Side-chain preferences of a nanobody modelled against a bacterial DUF4430 domain

A site built mostly from loops poses a mixed chemical problem: a binder must cover exposed nonpolar side chains while leaving nearby backbone groups and charges with suitable partners. The target here, a bacterial DUF4430 domain-containing protein, presented such a surface, with tryptophan, phenylalanine and proline lying among asparagine and aspartate residues. The binder was a 118-residue nanobody. All structures and effects on binding described here came from calculation, and none was measured in an experiment.

Target sequence: MKVAITPGFSELFIVVNPTGKITREGLLTINMPWLYAPWPDARETGVIETEVEGDTPRALLAALAEAYKHAGVDFEPISPKTNDMDEDYDVWINDKNYVAIPDGINTRLKDGDRVKVKILWRWDG

Starting nanobody sequence: QVQLQESGGGLVQPGGSLRLSCAASGSTSSIYGMGWYRQVPGKERELVATILPGNIRTFADSARGRFTISRGNAKNTVYLQMNNLKPEDTAVYYCWSESYPYDYDGTWGQGTQVTVSS

Here is the predicted structure of the unmutated complex.
């Protein structure tokens, strides 16, 4: 599946197989200095456009984790200990929290589906 | 104002391991990230490793696969586990922290000497 990723302050906004142009709107401060490491050209547009294998939020996040790892960033939103979302992450699929969806992060994504990944932006041990 | 206290430096043989610790105190609720730099005399400080919100970690190429960075069970403590140490890892290692908004200058520790020699 093709994805377009735009940042919020401490979020990733992801559109699956977008049918229109995805642009970053507004001048937002982002707290993710690592964001563009695998896709340095995306710094100019503020939009990461890439292709990933699979059709679920789990497959999407695993593919992103691999891309970040190759760029020297350990980004692991799925905990290897629990095989579920790390406690510092939350996910919405079309504005519904993944916990309230029967298949959760194993839900099959359709064209135009929206995935939001929220990361705790503050250091609060 | 944040204070950083480093520990764990020392002398180690090539191939050995060392664990550095950095404890943060003071206005720690505003800390956005922590990490380690190192400096060889006569050279600029270089980034070694960082840890950011979401347990996101970055490493210099020279550290990848040999070093790990983690948060301690105690809040505001960060560890650098250094394995398979080489003579070129000899440096003063500095803890640093960055506070939100991240435009502020970071805070540095006093440094701890790591010497890798036979």
């Amino acid at each position: 599946m093709k994805v377009a990723i735009t940042p919020g302050f401490s979020e990733l906004f992801i559109v699956v197989n977008p049918t229109g142009k995805i642009t970053r709107e507004g001048l937002l401060t982002i707290n993710m200095p690592w964001l563009y490491a695998p896709w340095p050209d995306a710094r100019e547009t503020g939009v990461i456009e890439t292709e990933v294998e699979g059709d679920t939020p789990r497959a999407l996040l695993a593919a992103l984790a691999e891309a970040y790892k190759h760029a020297g960033v350990d980004f692991e939103p799925i905990s290897p200990k629990t095989n579920d979302m790390d406690e510092d992450y939350d996910v919405w699929i079309n504005d519904k929290n993944y916990v309230a969806i029967p298949d959760g992060i194993n839900t099959r994504l359709k064209d135009g589906d929206r995935v939001k990944v929220k990361i705790l932006w503050r250091w609060d041990g | 104002q944040v204070q950083l206290q480093e520990s764990g430096g020392g002398l180690v043989q090539p191939g050995g391991s060392l664990r550095l610790s950095c404890a943060a105190s003071g206005s720690t609720s505003s800390i956005y990230g922590m990490g380690w730099y190192r400096q060889v005399p006569g050279k600029e400080r270089e980034l070694v490793a960082t840890i950011l919100p979401g347990n996101i970690r970055t490493f210099a190429d020279s550290a990848r696969g040999r070093f790990t960075i983690s948060r301690g069970n105690a809040k505001n403590t960060v560890y650098l586990q250094m394995n398979n140490l080489k003579p070129e890892d000899t440096a003063v290692y500095y803890c640093w922290s960055e506070s939100y908004p991240y435009d502020y200058d970071g805070t540095w520790g006093q440094g701890t000497q790591v010497t890798v020699s036979s």

Residues were numbered sequentially along each chain, not by an antibody scheme. In the starting model, the binder's CDR1 loop lay against target Asn31, Trp121 and Trp123. CDR2 reached from target Pro33 and Trp34 to the segment from Gly72 to Phe75, and CDR3 touched target Phe9 and Trp121. All substitutions were in the binder. Each variant was made from, and compared with, the best design up to that point, called the parent sequence.

The first variant carried Glu98Gln in CDR3, where the glutamate had made no persistent contact with the target. The result was a predicted gain, and the variant became the parent sequence. The glutamine also lacked a steady partner, although binder Arg71 acquired a hydrogen bond to the backbone of target Arg122 and binder Lys75 lost its contact with the target's C-terminus. Removing a negative charge near the interface may have helped, but the direct contacts did not explain the result.

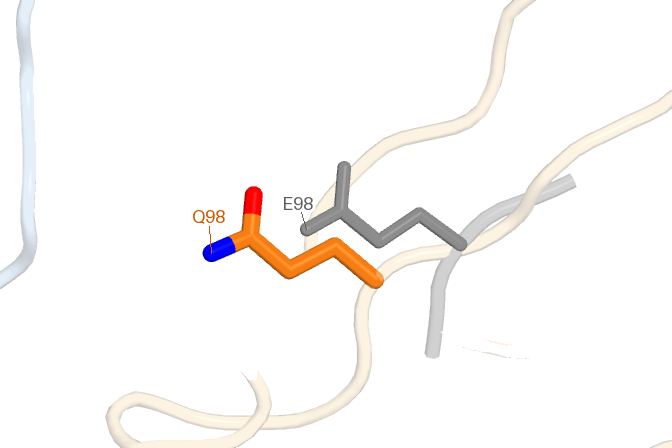
Glu98Gln, with the old side chain in gray and the new one in orange; target residues, blue in the close-ups, are too distant to be drawn here. Here and below, any dashes link polar atoms that lie close in one sampled model; the text goes by what most predictions agree on, which may be fewer bonds.

Leu52Phe altered a CDR2 leucine that rested against target Trp34. The modelled interaction got stronger, and the substitution was retained. The phenylalanine covered both Pro33 and Trp34 of the target, while binder Tyr32 gained a hydrogen bond to Trp34, and binder Gln98 and Pro101 formed hydrogen bonds to the backbone of target Asn31. Aromatic rings pack well against both proline and tryptophan, so the broader, flatter side chain probably suited this patch better.

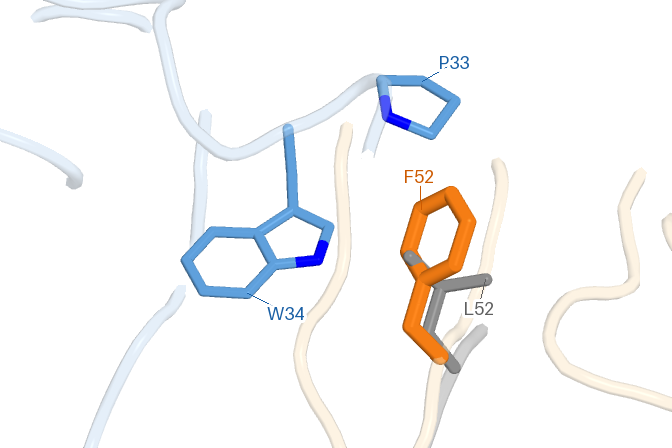
Leu52Phe beside target Pro33 and Trp34.

Ser30Asn and Thr58Tyr were introduced together. The CDR1 serine had only grazed target Trp121, and the CDR2 threonine had touched target Trp34 and Val73. The pair was predicted to stabilize the complex, and both were carried forward. Binder Asn30 remained at the margin of the interface, whereas Tyr58 kept the threonine's partners and added target Pro33, Ala37 and Gly72. A ring bridging two target loops offered a plausible explanation, although this variant alone could not separate the two substitutions.

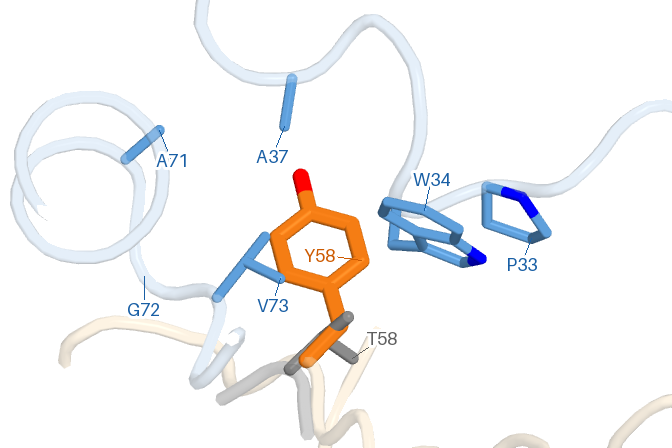
Thr58Tyr among target Pro33, Trp34, Ala37, Ala71, Gly72 and Val73.

Another variant combined Phe52Leu with Arg57Lys, both in CDR2. The phenylalanine had covered target Pro33 and Trp34, and the arginine had lain against target Asp74, forming a salt bridge and a hydrogen bond between the two backbones. A large predicted loss followed, so the parent sequence was kept. Leu52 reached only Trp34, and binder Tyr58 lost contact with target Ala37. Lys57 preserved the backbone hydrogen bond but not the salt bridge. Either the reduced nonpolar coverage or the missing ion pair could have contributed.

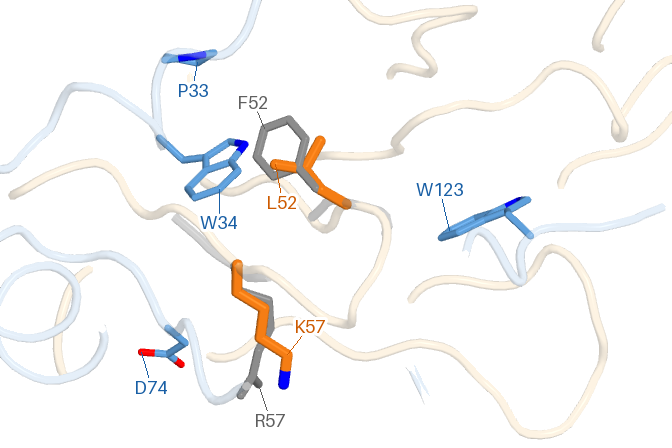
Arg57Lys and Phe52Leu with target Pro33, Trp34, Asp74 and Trp123.

Tyr32Glu replaced a CDR1 tyrosine that touched target Ile30, Met32 and Trp121 and was hydrogen-bonded to target Trp34. This variant was expected to be a weaker binder and was set aside. The glutamate turned instead to target Phe9 and formed a hydrogen bond to target Ser10, while binder Gln98 and Tyr104 lost their contacts with target Ile30. The new polar contact apparently did not compensate for exchanging a ring for a charge in largely nonpolar surroundings.

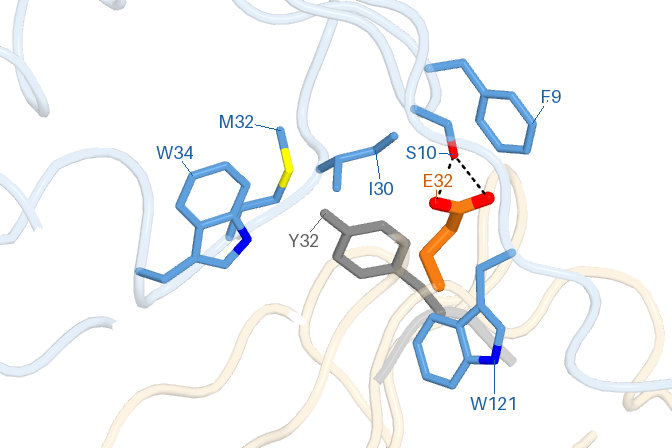
Tyr32Glu with target Phe9, Ser10, Ile30, Met32, Trp34 and Trp121.

Phe52Leu was then examined alone, again removing the ring that lay over target Pro33 and Trp34. It was predicted to destabilize the complex greatly and was not adopted. As in the double substitution, the leucine touched only Trp34, binder Tyr58 lost target Ala37, and binder Tyr32 lost target Ile30 and Met32. The ring therefore seemed to support its neighbors' packing as well as its own. Because this substitution was sufficient for a large predicted loss, the separate effect of Arg57Lys remained unknown.

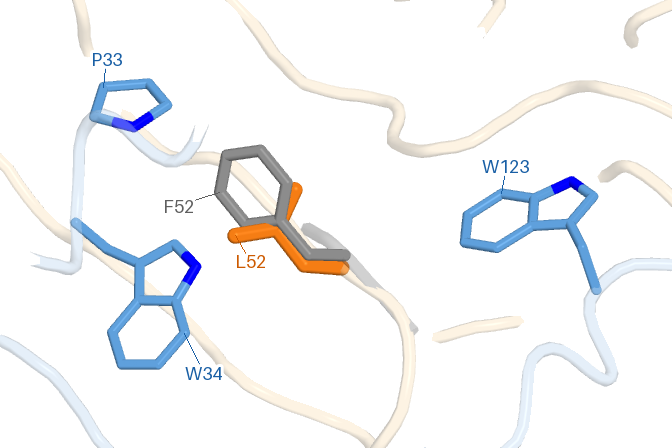
Phe52Leu near target Pro33, Trp34 and Trp123.

Gln98Gly removed a CDR3 side chain that, in the current parent sequence, had come to rest against target Ile30. The modelled interaction got weaker, and the glutamine was kept. The glycine had no lasting target contact. Binder Trp96 also lost target Pro33, and binder Pro101 lost a backbone hydrogen bond to target Thr29, although binder Tyr32 gained contacts with target Asn31. Lost packing and a more flexible CDR3 were both plausible causes.

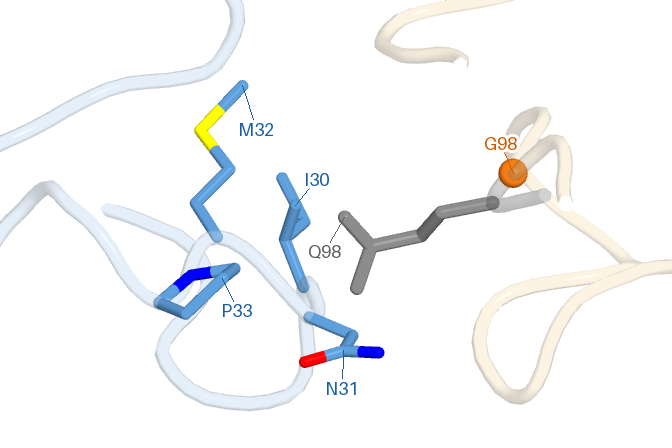
Gln98Gly near target Ile30, Asn31, Met32 and Pro33.

Tyr58Phe was paired with Tyr102Lys. Binder Tyr58 had spanned target Pro33, Trp34, Ala37, Gly72 and Val73, while Tyr102 in CDR3 had merely brushed target Thr29. Predicted binding was essentially unchanged, and the parent sequence stayed in place. Phe58 reproduced the tyrosine's contacts, and Lys102 found no steady partner. Unless the two effects cancelled, the ring mattered more than the hydroxyl at position 58, and position 102 contributed little.

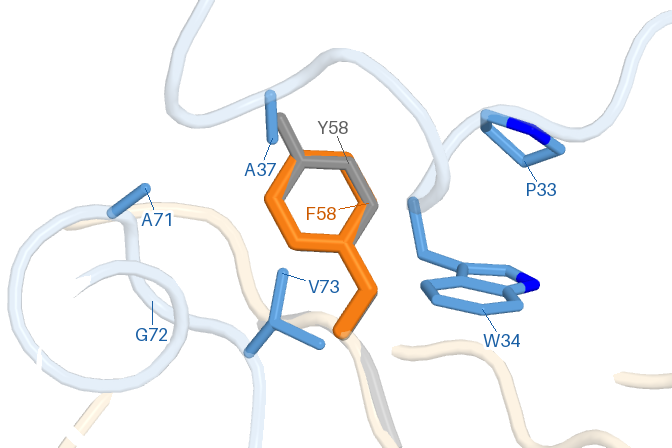
Tyr58Phe among target Pro33, Trp34, Ala37, Ala71, Gly72 and Val73.

Gly54Val and Ser99Arg were also made together. The CDR2 glycine had formed a hydrogen bond through its backbone to target Tyr89, and the CDR3 serine had made only glancing contact with target Ile30. The variant showed a large predicted loss and was discarded. No reliable bound arrangement emerged, so new contacts could not be assigned. A branched side chain at a close backbone contact, or a long charged one beside Ile30, might each have been disruptive.

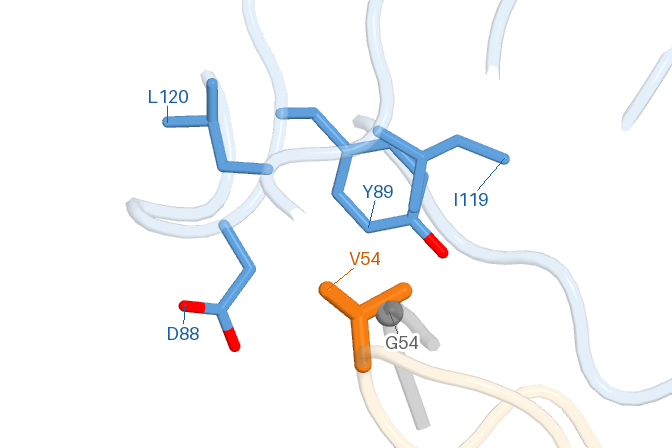
Gly54Val near target Asp88, Tyr89, Ile119 and Leu120.

Gly54Ser placed a small polar side chain on the same glycine, whose backbone was bonded to target Tyr89. This variant was expected to be a much weaker binder, and the glycine was retained. The serine touched target Asp88 and formed a hydrogen bond to the backbone of target Leu120, but the bond to Tyr89 disappeared, as did the salt bridge between binder Arg57 and target Asp74. The loop may have needed either the close approach or the backbone angles that glycine allows.

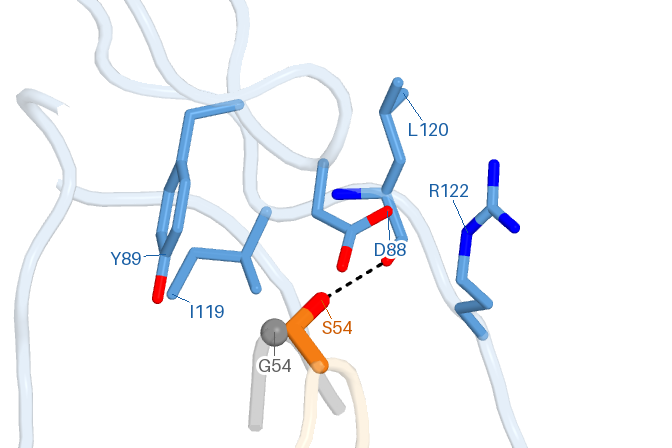
Gly54Ser with target Asp88, Tyr89, Ile119, Leu120 and Arg122.

Asn30Ser restored the original CDR1 residue in place of an asparagine that scarcely reached target Trp121. The modelled interaction stayed about the same, and the parent sequence kept Asn30. The serine was just as peripheral. This reversal indicated that the earlier predicted gain from Ser30Asn with Thr58Tyr had come mainly from the tyrosine.

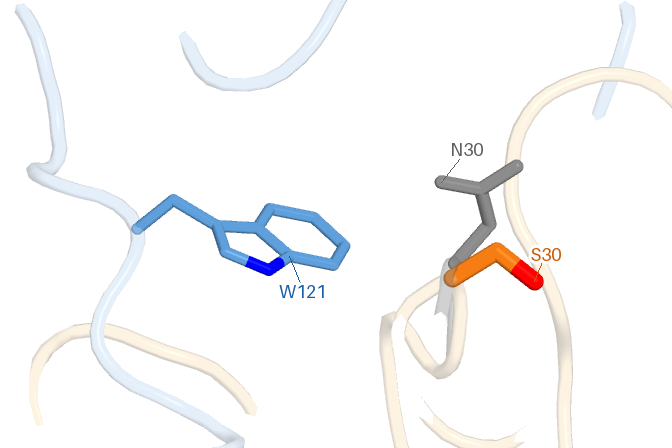
Asn30Ser beside target Trp121.

Ile51Tyr changed a CDR2 isoleucine that lay against target Trp123. The substitution was predicted to stabilize the complex, and this variant became the parent sequence. The tyrosine had the same partner, while binder Val78 lost its contact with that tryptophan. Elsewhere, binder Phe52 extended to target Met32, binder Leu47 reached target Pro33, and binder Tyr32 touched target Ser10. Contact between the two aromatic rings, together with a small adjustment of the surrounding packing, may have accounted for the difference.

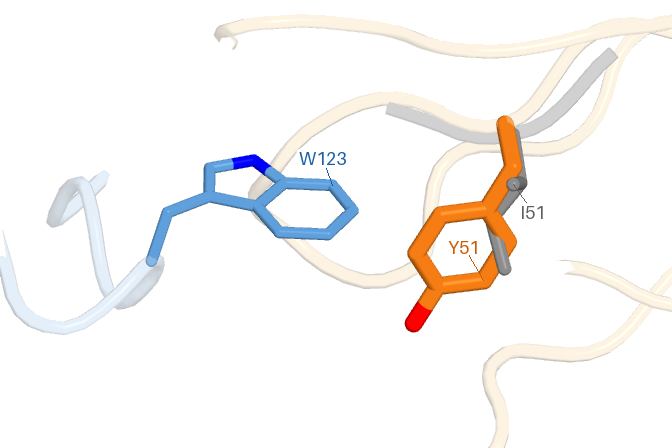
Ile51Tyr beside target Trp123.

Gly54Gln put a longer polar side chain at the site of the backbone hydrogen bond to target Tyr89. The outcome was a large predicted loss, leaving the parent sequence unchanged. The glutamine touched target Asp88, Leu120, Trp121 and Arg122 and bonded to the Leu120 backbone. However, the Tyr89 bond was lost, along with a hydrogen bond from the backbone of binder Ile31 to target Trp121. As with serine, the added contacts seemed to come at the cost of a better loop placement.

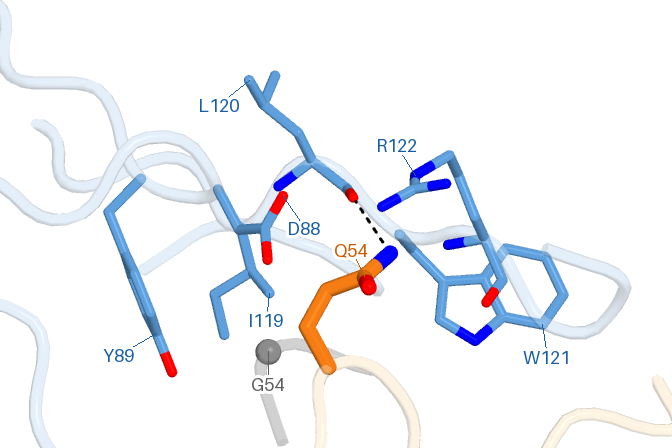
Gly54Gln with target Asp88, Tyr89, Ile119, Leu120, Trp121 and Arg122.

Phe52Val shortened the side chain that now covered target Met32, Pro33 and Trp34. The modelled interaction got much weaker, and the variant was dropped. The valine reached only Met32, and both binder Ile31 and Tyr32 lost interactions with target Trp121. Together with the leucine results, this suggested that nonpolar character alone was insufficient and that the patch favored the area of a ring.

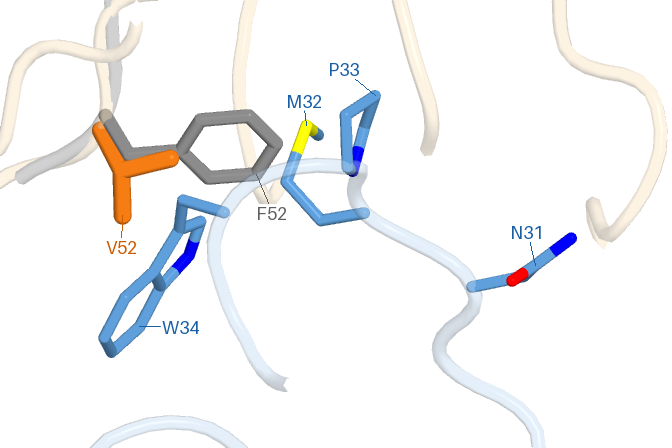
Phe52Val near target Asn31, Met32, Pro33 and Trp34.

Phe52Tyr added a hydroxyl to the same ring over target Met32, Pro33 and Trp34. There was no appreciable predicted change, and the phenylalanine was kept. The tyrosine maintained all of these contacts, although a few elsewhere were lost, including the backbone hydrogen bond from binder Ile31 to target Trp121. The hydroxyl appeared to be tolerated without offering an advantage.

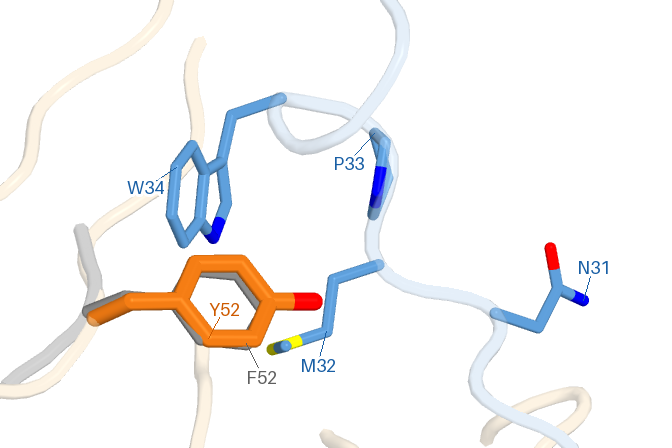
Phe52Tyr near target Asn31, Met32, Pro33 and Trp34.

The best design overall was thus the Ile51Tyr variant, which also carried Ser30Asn, Leu52Phe, Thr58Tyr and Glu98Gln. Its interface was modelled with confidence, and it was expected to be a much stronger binder than the starting nanobody.

Final nanobody sequence: QVQLQESGGGLVQPGGSLRLSCAASGSTSNIYGMGWYRQVPGKERELVATYFPGNIRYFADSARGRFTISRGNAKNTVYLQMNNLKPEDTAVYYCWSQSYPYDYDGTWGQGTQVTVSS

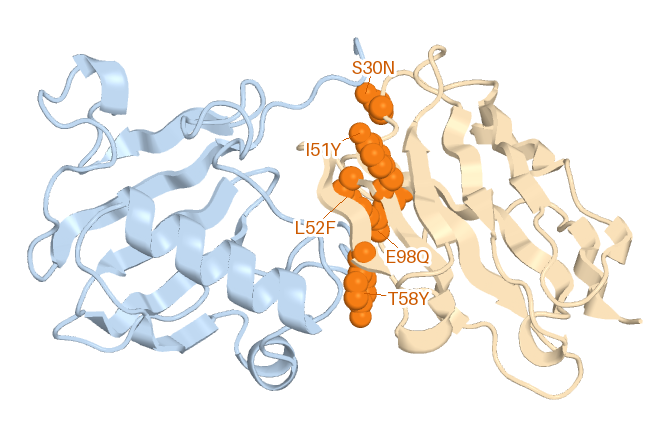
The whole final complex, with the target in pale blue, the binder in pale orange and the side chains that differ from the start as orange spheres.

Taken together, the predictions favored aromatic coverage of the target's exposed nonpolar loops, chiefly by CDR2. Phenylalanine or tyrosine suited binder position 52 over target Met32, Pro33 and Trp34, and apparently also position 58, between that patch and target Gly72 and Val73. Tyrosine was preferred to isoleucine at binder position 51 against target Trp123, and to glutamate at position 32 beside target Ile30, Met32 and Trp121. At binder position 98, near target Ile30 and Asn31, neutral glutamine fared better than glutamate or glycine. Binder Arg57 and Phe59 made backbone hydrogen bonds with target Asp74 and Gly72, although their side-chain needs were not established, and positions 30 and 102 appeared permissive. The predictions argued most strongly against smaller aliphatic residues at position 52 and against replacing binder Gly54, whose backbone bond to target Tyr89 accompanied better modelled binding than any of the side chains tried there.